# Designing a minibinder for a DUF1292 domain-containing protein

The target was a DUF1292 domain-containing protein, with this sequence: MQITTASLIVNPCDDEYDDMALLCCHSEDGELFSLTRFPDENEVEITIRDDKTHTVSSLKVTFSAERLLVEIDPADGNELDGHKVFEIHHSTSADELRDVEETLQIILENVGTYVSEIA

The starting minibinder was: EEKRQRLTMSVPKNDNRYVFFIRVLKDEDDGIYRVKVKAIKINKDGSSDDIKTFSFTFDFPADFLDDDDDDDDLKELMKLIAELVVELLQ

Modelled complex:
């Protein structure tokens, strides 16, 4: 699944909502993609196409200045319209890339693999 | 049976988008549903100056809705909550 977005919206710890860590964006067609993590859970919640949500206990995320790549097990893809790879092309400003990276590390802690291509 | 209900959704309204995270927890001791809502208002023009967030928590008694196990009715209630919040945040 490929998505183009202007920027990635992140919150590493929402202390008004059970310390949820969040990454989300909207495609050019206006469809939601999000990753959320609650620190006491061992799963990451993925939402696509505004309201299709599934939790995964394993994923790999690769992040660069131009791309966010999310890879999940094929079995989890059955609940997300058969998609097991999500490629998000983004134009997040350089000043925000470190905040996105820090949030991703929190989201993936003890659940997923994080690969930084920023440095 | 004691499954948590969760809904994440995006609602476009006028020139904004609203992203909702809604969780419903059932307190097994008292039969109370606790609803936790996080809403994020995002300007469609791409301006980050208009990103606003809101959080709400409220309870209602589960026996008020003669709990005949219709998960679709609870999901529809969560959607109506989201639409009401959009109107309140206008």
């Amino acid at each position: 699944m490929q998505i183009t977005t202007a920027s990635l919206i992140v919150n590493p710890c929402d202390d008004e909502y059970d310390d949820m860590a969040l990454l989300c964006c909207h495609s050019e067609d206006g469809e939601l993609f999000s990753l959320t993590r609650f620190p006491d859970e061992n799963e990451v919640e993925i939402t696509i196409r505004d309201d299709k949500t599934h939790t995964v206990s394993s994923l790999k995320v690769t992040f660069s200045a131009e791309r966010l790549l999310v890879e999940i097990d094929p079995a989890d893809g059955n609940e997300l319209d058969g998609h097991k790879v999500f490629e998000i092309h983004h134009s997040t400003s350089a000043d925000e890339l470190r905040d996105v990276e820090e949030t991703l590390q929190i989201i993936l802690e003890n659940v997923g693999t994080y690969v930084s291509e920023i440095a | 049976e004691e499954k948590r209900q969760r809904l994440t959704m995006s609602v476009p309204k006028n020139d904004n988008r609203y992203v909702f995270f809604i969780r419903v927890l059932k307190d097994e001791d008292d039969g109370i549903y606790r609803v936790k809502v996080k809403a994020i208002k995002i300007n469609k023009d791409g301006s980050s100056d208009d990103i606003k967030t809101f959080s709400f928590t409220f309870d209602f008694p589960a026996d008020f809705l003669d709990d005949d196990d219709d998960d679709d009715d609870l999901k529809e209630l969560m959607k109506l909550i989201a639409e009401l919040v959009v109107e309140l945040l206008q």

Every structure and outcome here came from computational prediction, and none was tested by experiment.

## The binder's first and second strands

The first variant changed R to W at position 17 and F to S at position 54, and was predicted to be a better binder than the start. On the second strand, W17 lay against the target's H26 and G30, as the arginine had, but gave up a hydrogen bond to G30's backbone. Position 54 had no lasting contact either way. A broad ring may suit that patch, though neither mutation was tested alone. This variant became the parent, the design on which the next mutations were made.

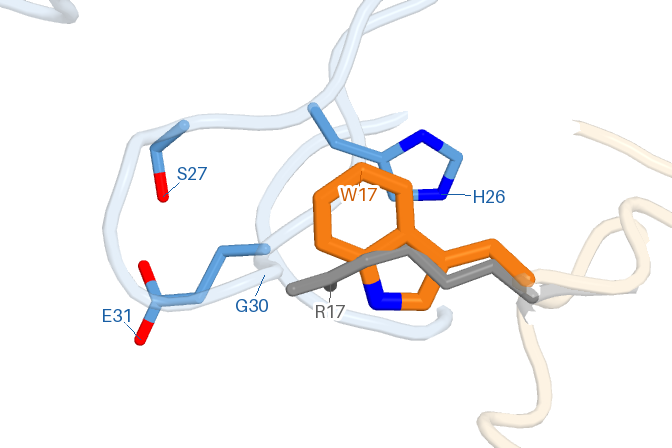
R to W at position 17 near the target's H26 and G30, with the old side chain gray, the new one orange and target residues blue. Only one of the repeated predictions is pictured each time, with dashes for its possible hydrogen bonds; the description keeps to bonds found in a majority of the models.

R to Q at position 23, on the same strand, was likely neutral for binding relative to the parent. The arginine had touched the target's Y17 and F38 and formed a salt bridge with D18. Glutamine left F38 but stayed against Y17 and hydrogen-bonded to D18, so a neutral polar group apparently sufficed. The parent was kept.

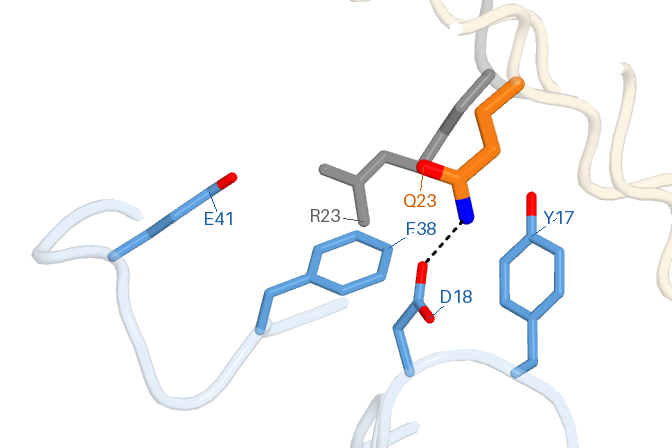
R to Q at position 23, with the target's Y17, D18 and F38.

With T to Y at position 8, on the first strand, the predicted grip was far looser. Tyrosine kept threonine's contacts with the target's E45 and T47 and reached T53, but the binder's S10 lost its backbone hydrogen bond to the target's D50 and its contact with L32. The larger ring may have pushed the strand out of place.

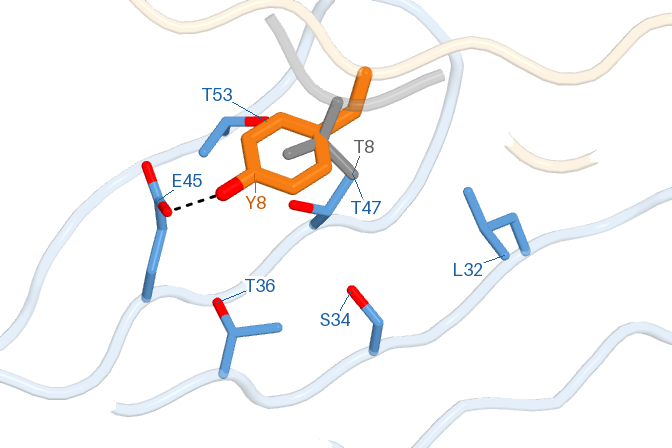
T to Y at position 8, with the target's E45, T47 and T53.

Next, T to Y at position 8 came with K to Y at position 36 and G to S at position 46, and was predicted to leave a much poorer binder. The complex could not be modelled reliably, so the new contacts were unknown. Besides repeating the costly tyrosine, this variant removed the lysine that had paired with the target's D18.

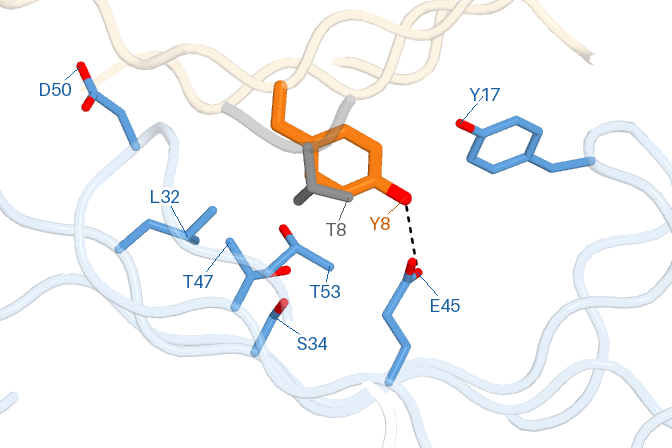
T to Y at position 8 in the triple variant, with the target's E45, T47 and T53.

T to H at position 8, W to Q at position 17 and K to R at position 38 were together likely detrimental to binding. H8 hydrogen-bonded to the target's T47 instead of E45. The binder's Q17 bonded to the backbone of the target's G30 but covered less of that patch, while R38 kept lysine's contacts. A ring at position 8 was again a suspect, though not an isolated one. The parent stayed.

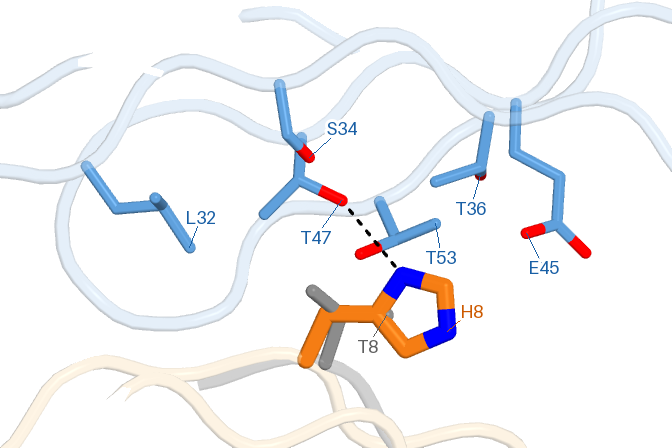
T to H at position 8, with the target's E45, T47 and T53.

## The surface around the target's Y17

With K to L at position 38, on the third strand, the modelled grip was tighter than before. Lysine had formed salt bridges with the target's D14 and E16 and leaned on Y17. Leucine gave up the bridges and simply rested against D14 and Y17. Exposed salt bridges often contribute little because water competes for the charges, so nonpolar contact with the tyrosine may have been worth more. This became the parent.

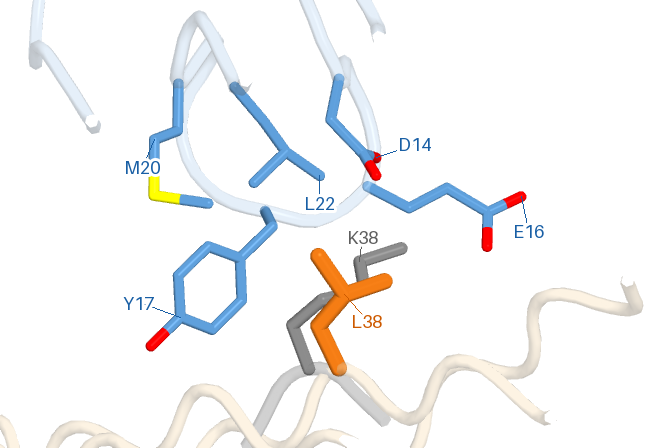
K to L at position 38, with the target's D14, E16 and Y17.

F to H at position 21, I to L at position 22 and L to H at position 38 were predicted to make a better binder still. On the second strand, H21 kept phenylalanine's contacts with the target's Y17, M20 and T36, traded L22 and S34 for F38, and added hydrogen bonds to Y17 and E45. The binder's H38 hydrogen-bonded to the target's D14, while the new leucine only grazed Y17. Histidine offers both a flat face and polar nitrogens, which plausibly suited this mixed surface. All three mutations were carried forward, with the credit undivided.

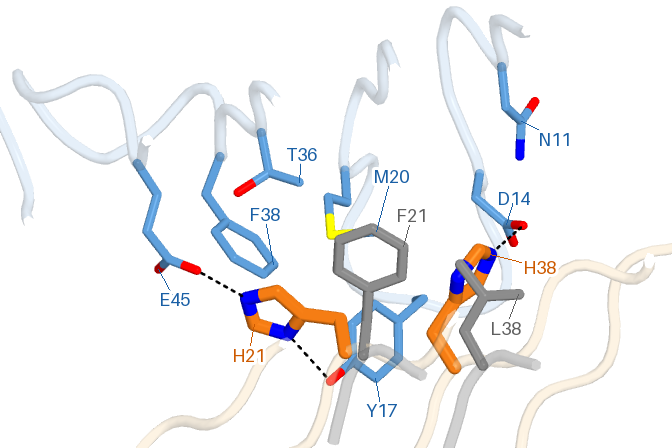
F to H at position 21 and L to H at position 38, with the target's D14, Y17, M20 and E45.

K to A at position 13, H to L at position 38 and I to V at position 51 were likely beneficial relative to that parent. Position 13 stayed clear of the target, and V51, in a loop, met the target's I9 as isoleucine had. The restored leucine dropped D14 and M20 and touched only Y17. These contacts did not explain the gain, but they suggested that the bond to D14 was dispensable. This variant became the parent.

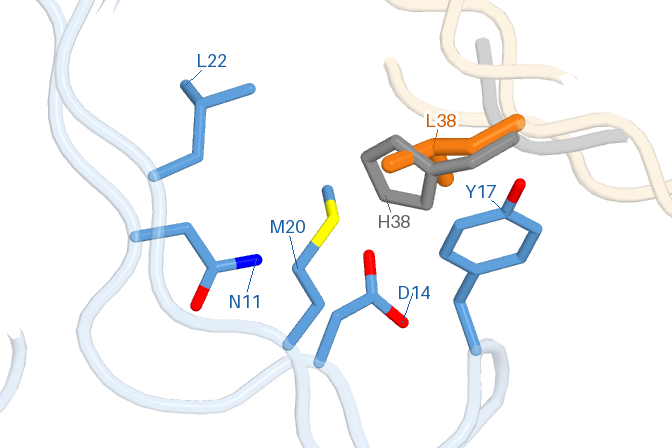
H to L at position 38, with the target's D14, Y17 and M20.

## The first strand and the target's acidic residues

With M to A at position 9, the predicted grip was far looser. Methionine had only brushed the target's L32 and D51, and alanine likewise brushed L32 and D50. The contacts offered little explanation, though methionine may have supported the binder's own fold.

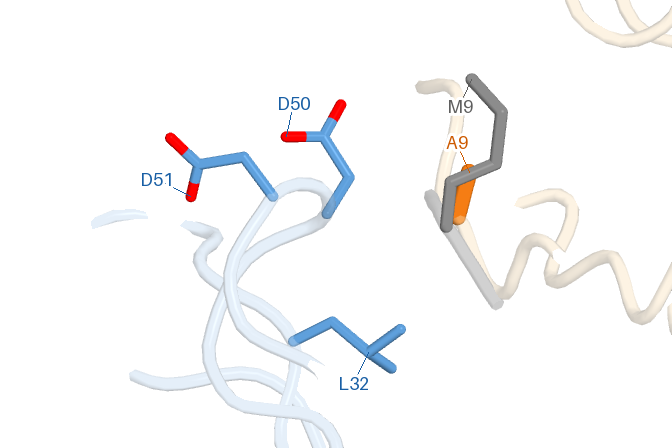
M to A at position 9, with the target's L32, D50 and D51.

T to L at position 8, K to F at position 36 and S to V at position 48 were predicted to leave a much poorer binder. L8 kept the target's T47 and reached L32, but F36 lost the salt bridge to D18 and a backbone hydrogen bond to Y17. In a loop, V48 lost serine's hydrogen bond to the target's E96. Added hydrophobic surface apparently could not replace these polar links.

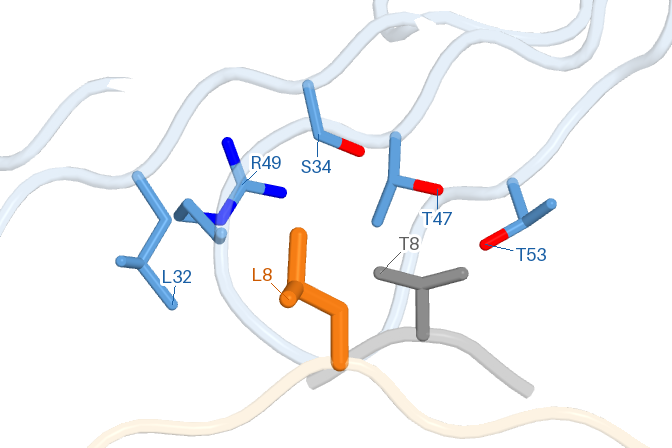
T to L at position 8, with the target's L32 and T47.

R to Q at position 6, R to L at position 23 and I to E at position 40 were likely very detrimental, and yielded no trustworthy model of the complex. The parent's R6 had paired with the target's E41 and E45, R23 with D18, and I40 had rested on L22. Removing positive charges and adding a negative one probably clashed with this acidic surface.

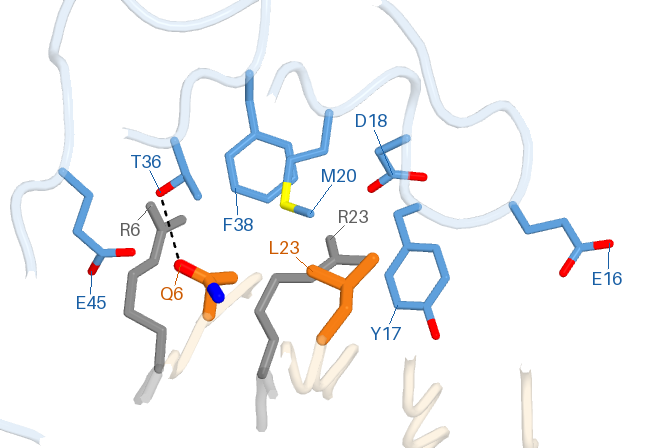
R to Q at position 6 and R to L at position 23, with the target's Y17, D18, F38 and E45.

With R to L at position 6, R to G at position 23 and V to I at position 37, the computed grip was again far looser. L6 only skimmed the target's F38 and E45, G23 held just a backbone hydrogen bond to Y17, and position 37 remained marginal. The arginines' salt bridges were gone and, unlike the earlier Q23, glycine offered D18 no substitute.

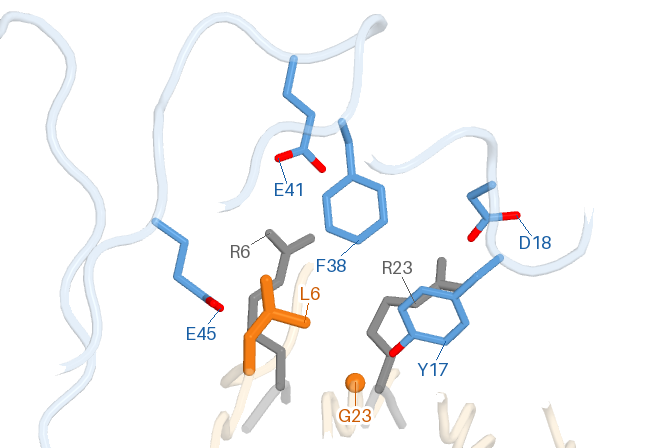
R to L at position 6 and R to G at position 23, with the target's D18, F38, E41 and E45.

## The helix and strands near the target's D51

K to P at position 79 was predicted to make a far poorer binder. Lysine had reached from the binder's helix to form a salt bridge with the target's D51, whereas proline made no lasting contact. The binder's K3 also lost its bridge to the target's E41. Since proline disrupts helices, the cost could have come from the fold as well as the charge.

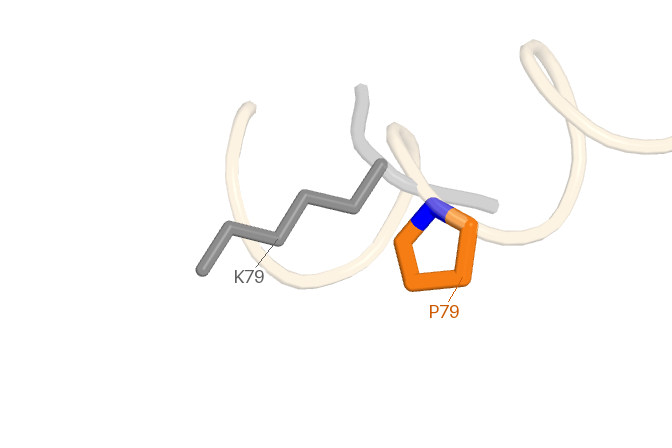
K to P at position 79, with the old binder laid onto the new pose and no target residue close enough to draw.

M to F at position 9 with W to Y at position 17 was likely very detrimental. F9 pressed on the target's D51, and the new tyrosine kept the target's H26 and G30 while hydrogen-bonding to the backbone of E28 and G30. However, the binder's K3 lost E41, L7 lost D51, and H21 lost a hydrogen bond to the target's Y17. Local gains may have come at the expense of the wider fit.

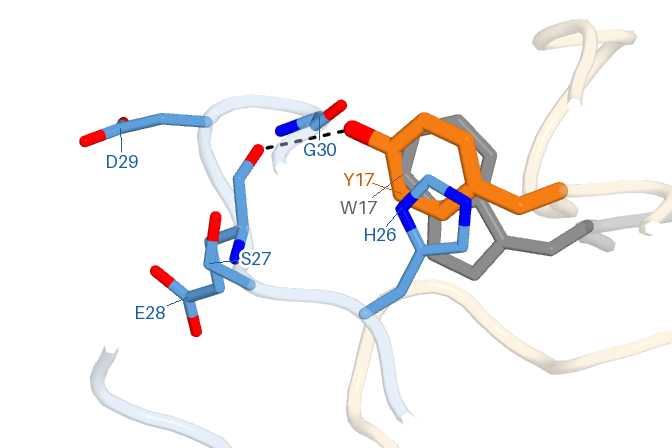
W to Y at position 17, with the target's H26, E28 and G30.

With L to N at position 7, the predicted grip was looser. Leucine had lain against the target's D51, which asparagine hardly reached, and the binder's K3 again lost E41. Even beside an acidic residue, a nonpolar side chain seemed to seat the first strand better.

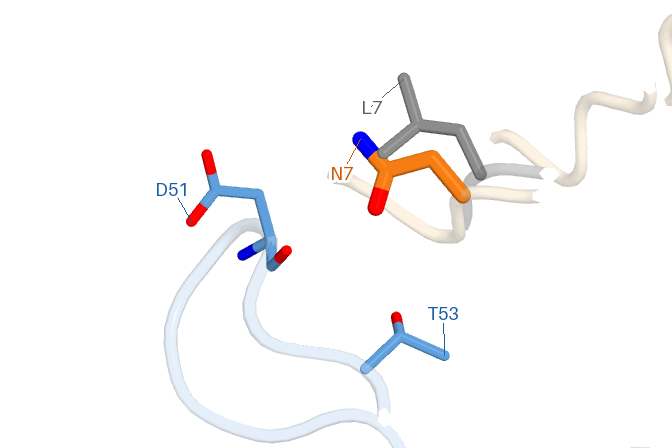
L to N at position 7, with the target's D51 and T53.

## The region around the target's Y17 and F38

K to W at position 3, L to A at position 7 and L to I at position 38 were predicted to leave a much poorer binder. W3 and A7 lost hold of the target's E41 and D51, respectively. I38 added contact with the target's M20, but the binder's H21 came away from Y17. Any of these losses could have contributed.

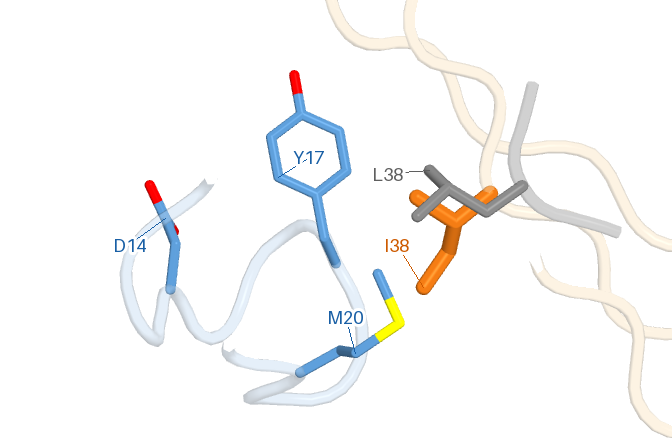
L to I at position 38, with the target's D14, Y17 and M20.

L to F at position 22, R to L at position 23 and V to E at position 51 were likely very detrimental too. F22 and L23 made backbone hydrogen bonds to the target's Y17, but the binder's L23 could not pair with D18, and its E51 left the target's nonpolar I9. The binder's R4 found new salt bridges to the target's D18 and D40, apparently without making up the difference.

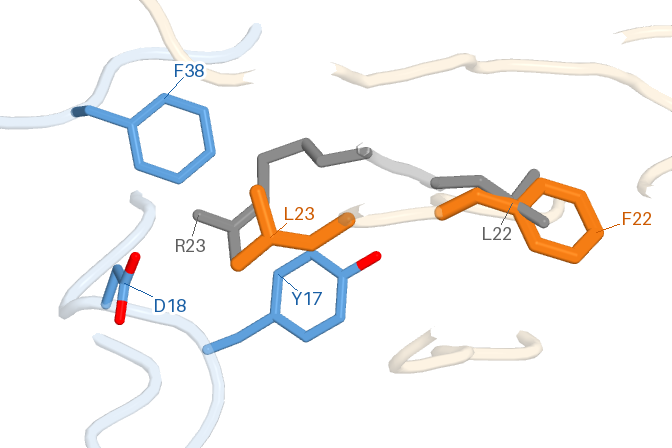
L to F at position 22 and R to L at position 23, with the target's Y17, D18 and F38.

With R to A at position 6, S to A at position 10 and L to P at position 38, the predicted grip was far looser, and no dependable binding arrangement emerged. The alanines removed the side chains that had bonded to the target's E41, E45 and H26, and proline may have distorted the third strand.

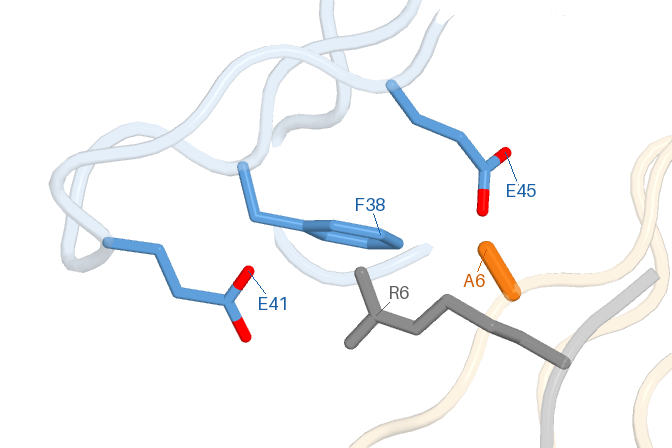
R to A at position 6, with the target's F38, E41 and E45.

## What the target wants

The best design was the eighth variant, predicted to bind far better than the start and with a confidently modelled interface. It carried A13, W17, H21, L22, L38, V51 and S54.

Its sequence was: EEKRQRLTMSVPANDNWYVFHLRVLKDEDDGIYRVKVLAIKINKDGSSDDVKTSSFTFDFPADFLDDDDDDDDLKELMKLIAELVVELLQ

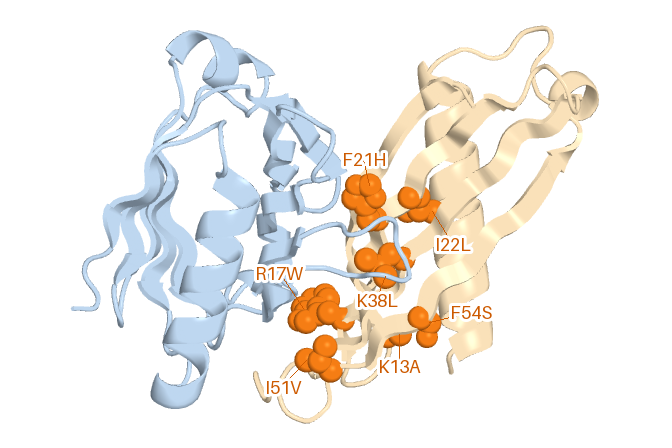
The final complex, with the target pale blue, the binder pale orange and side chains differing from the start as orange spheres.

The predictions favored a binder that met this acidic target with well-placed positive charges: K3 and R6 toward the target's E41, R6 also toward E45, K36 toward D18, and K79 toward D51. Position 23 took arginine or glutamine, both able to bond to D18. More charge was not always preferred, since leucine outdid lysine at position 38, against the target's Y17.

Elsewhere, the favored binder offered H21 to the target's Y17 and E45, W17 to H26 and G30, and serines at positions 10 and 48 to H26 and E96. Its nonpolar V19, I40 and V51 met the target's L32, L22 and I9. Most of these choices were seen only in combination or never varied, whereas single mutations directly supported L7, T8 and M9 on the first strand.

The predictions argued against bulk at position 8, alanine at position 9, asparagine at position 7 and proline in the helix. Less certainly, they also disfavored removing R6 or putting acidic side chains at positions 40 and 51.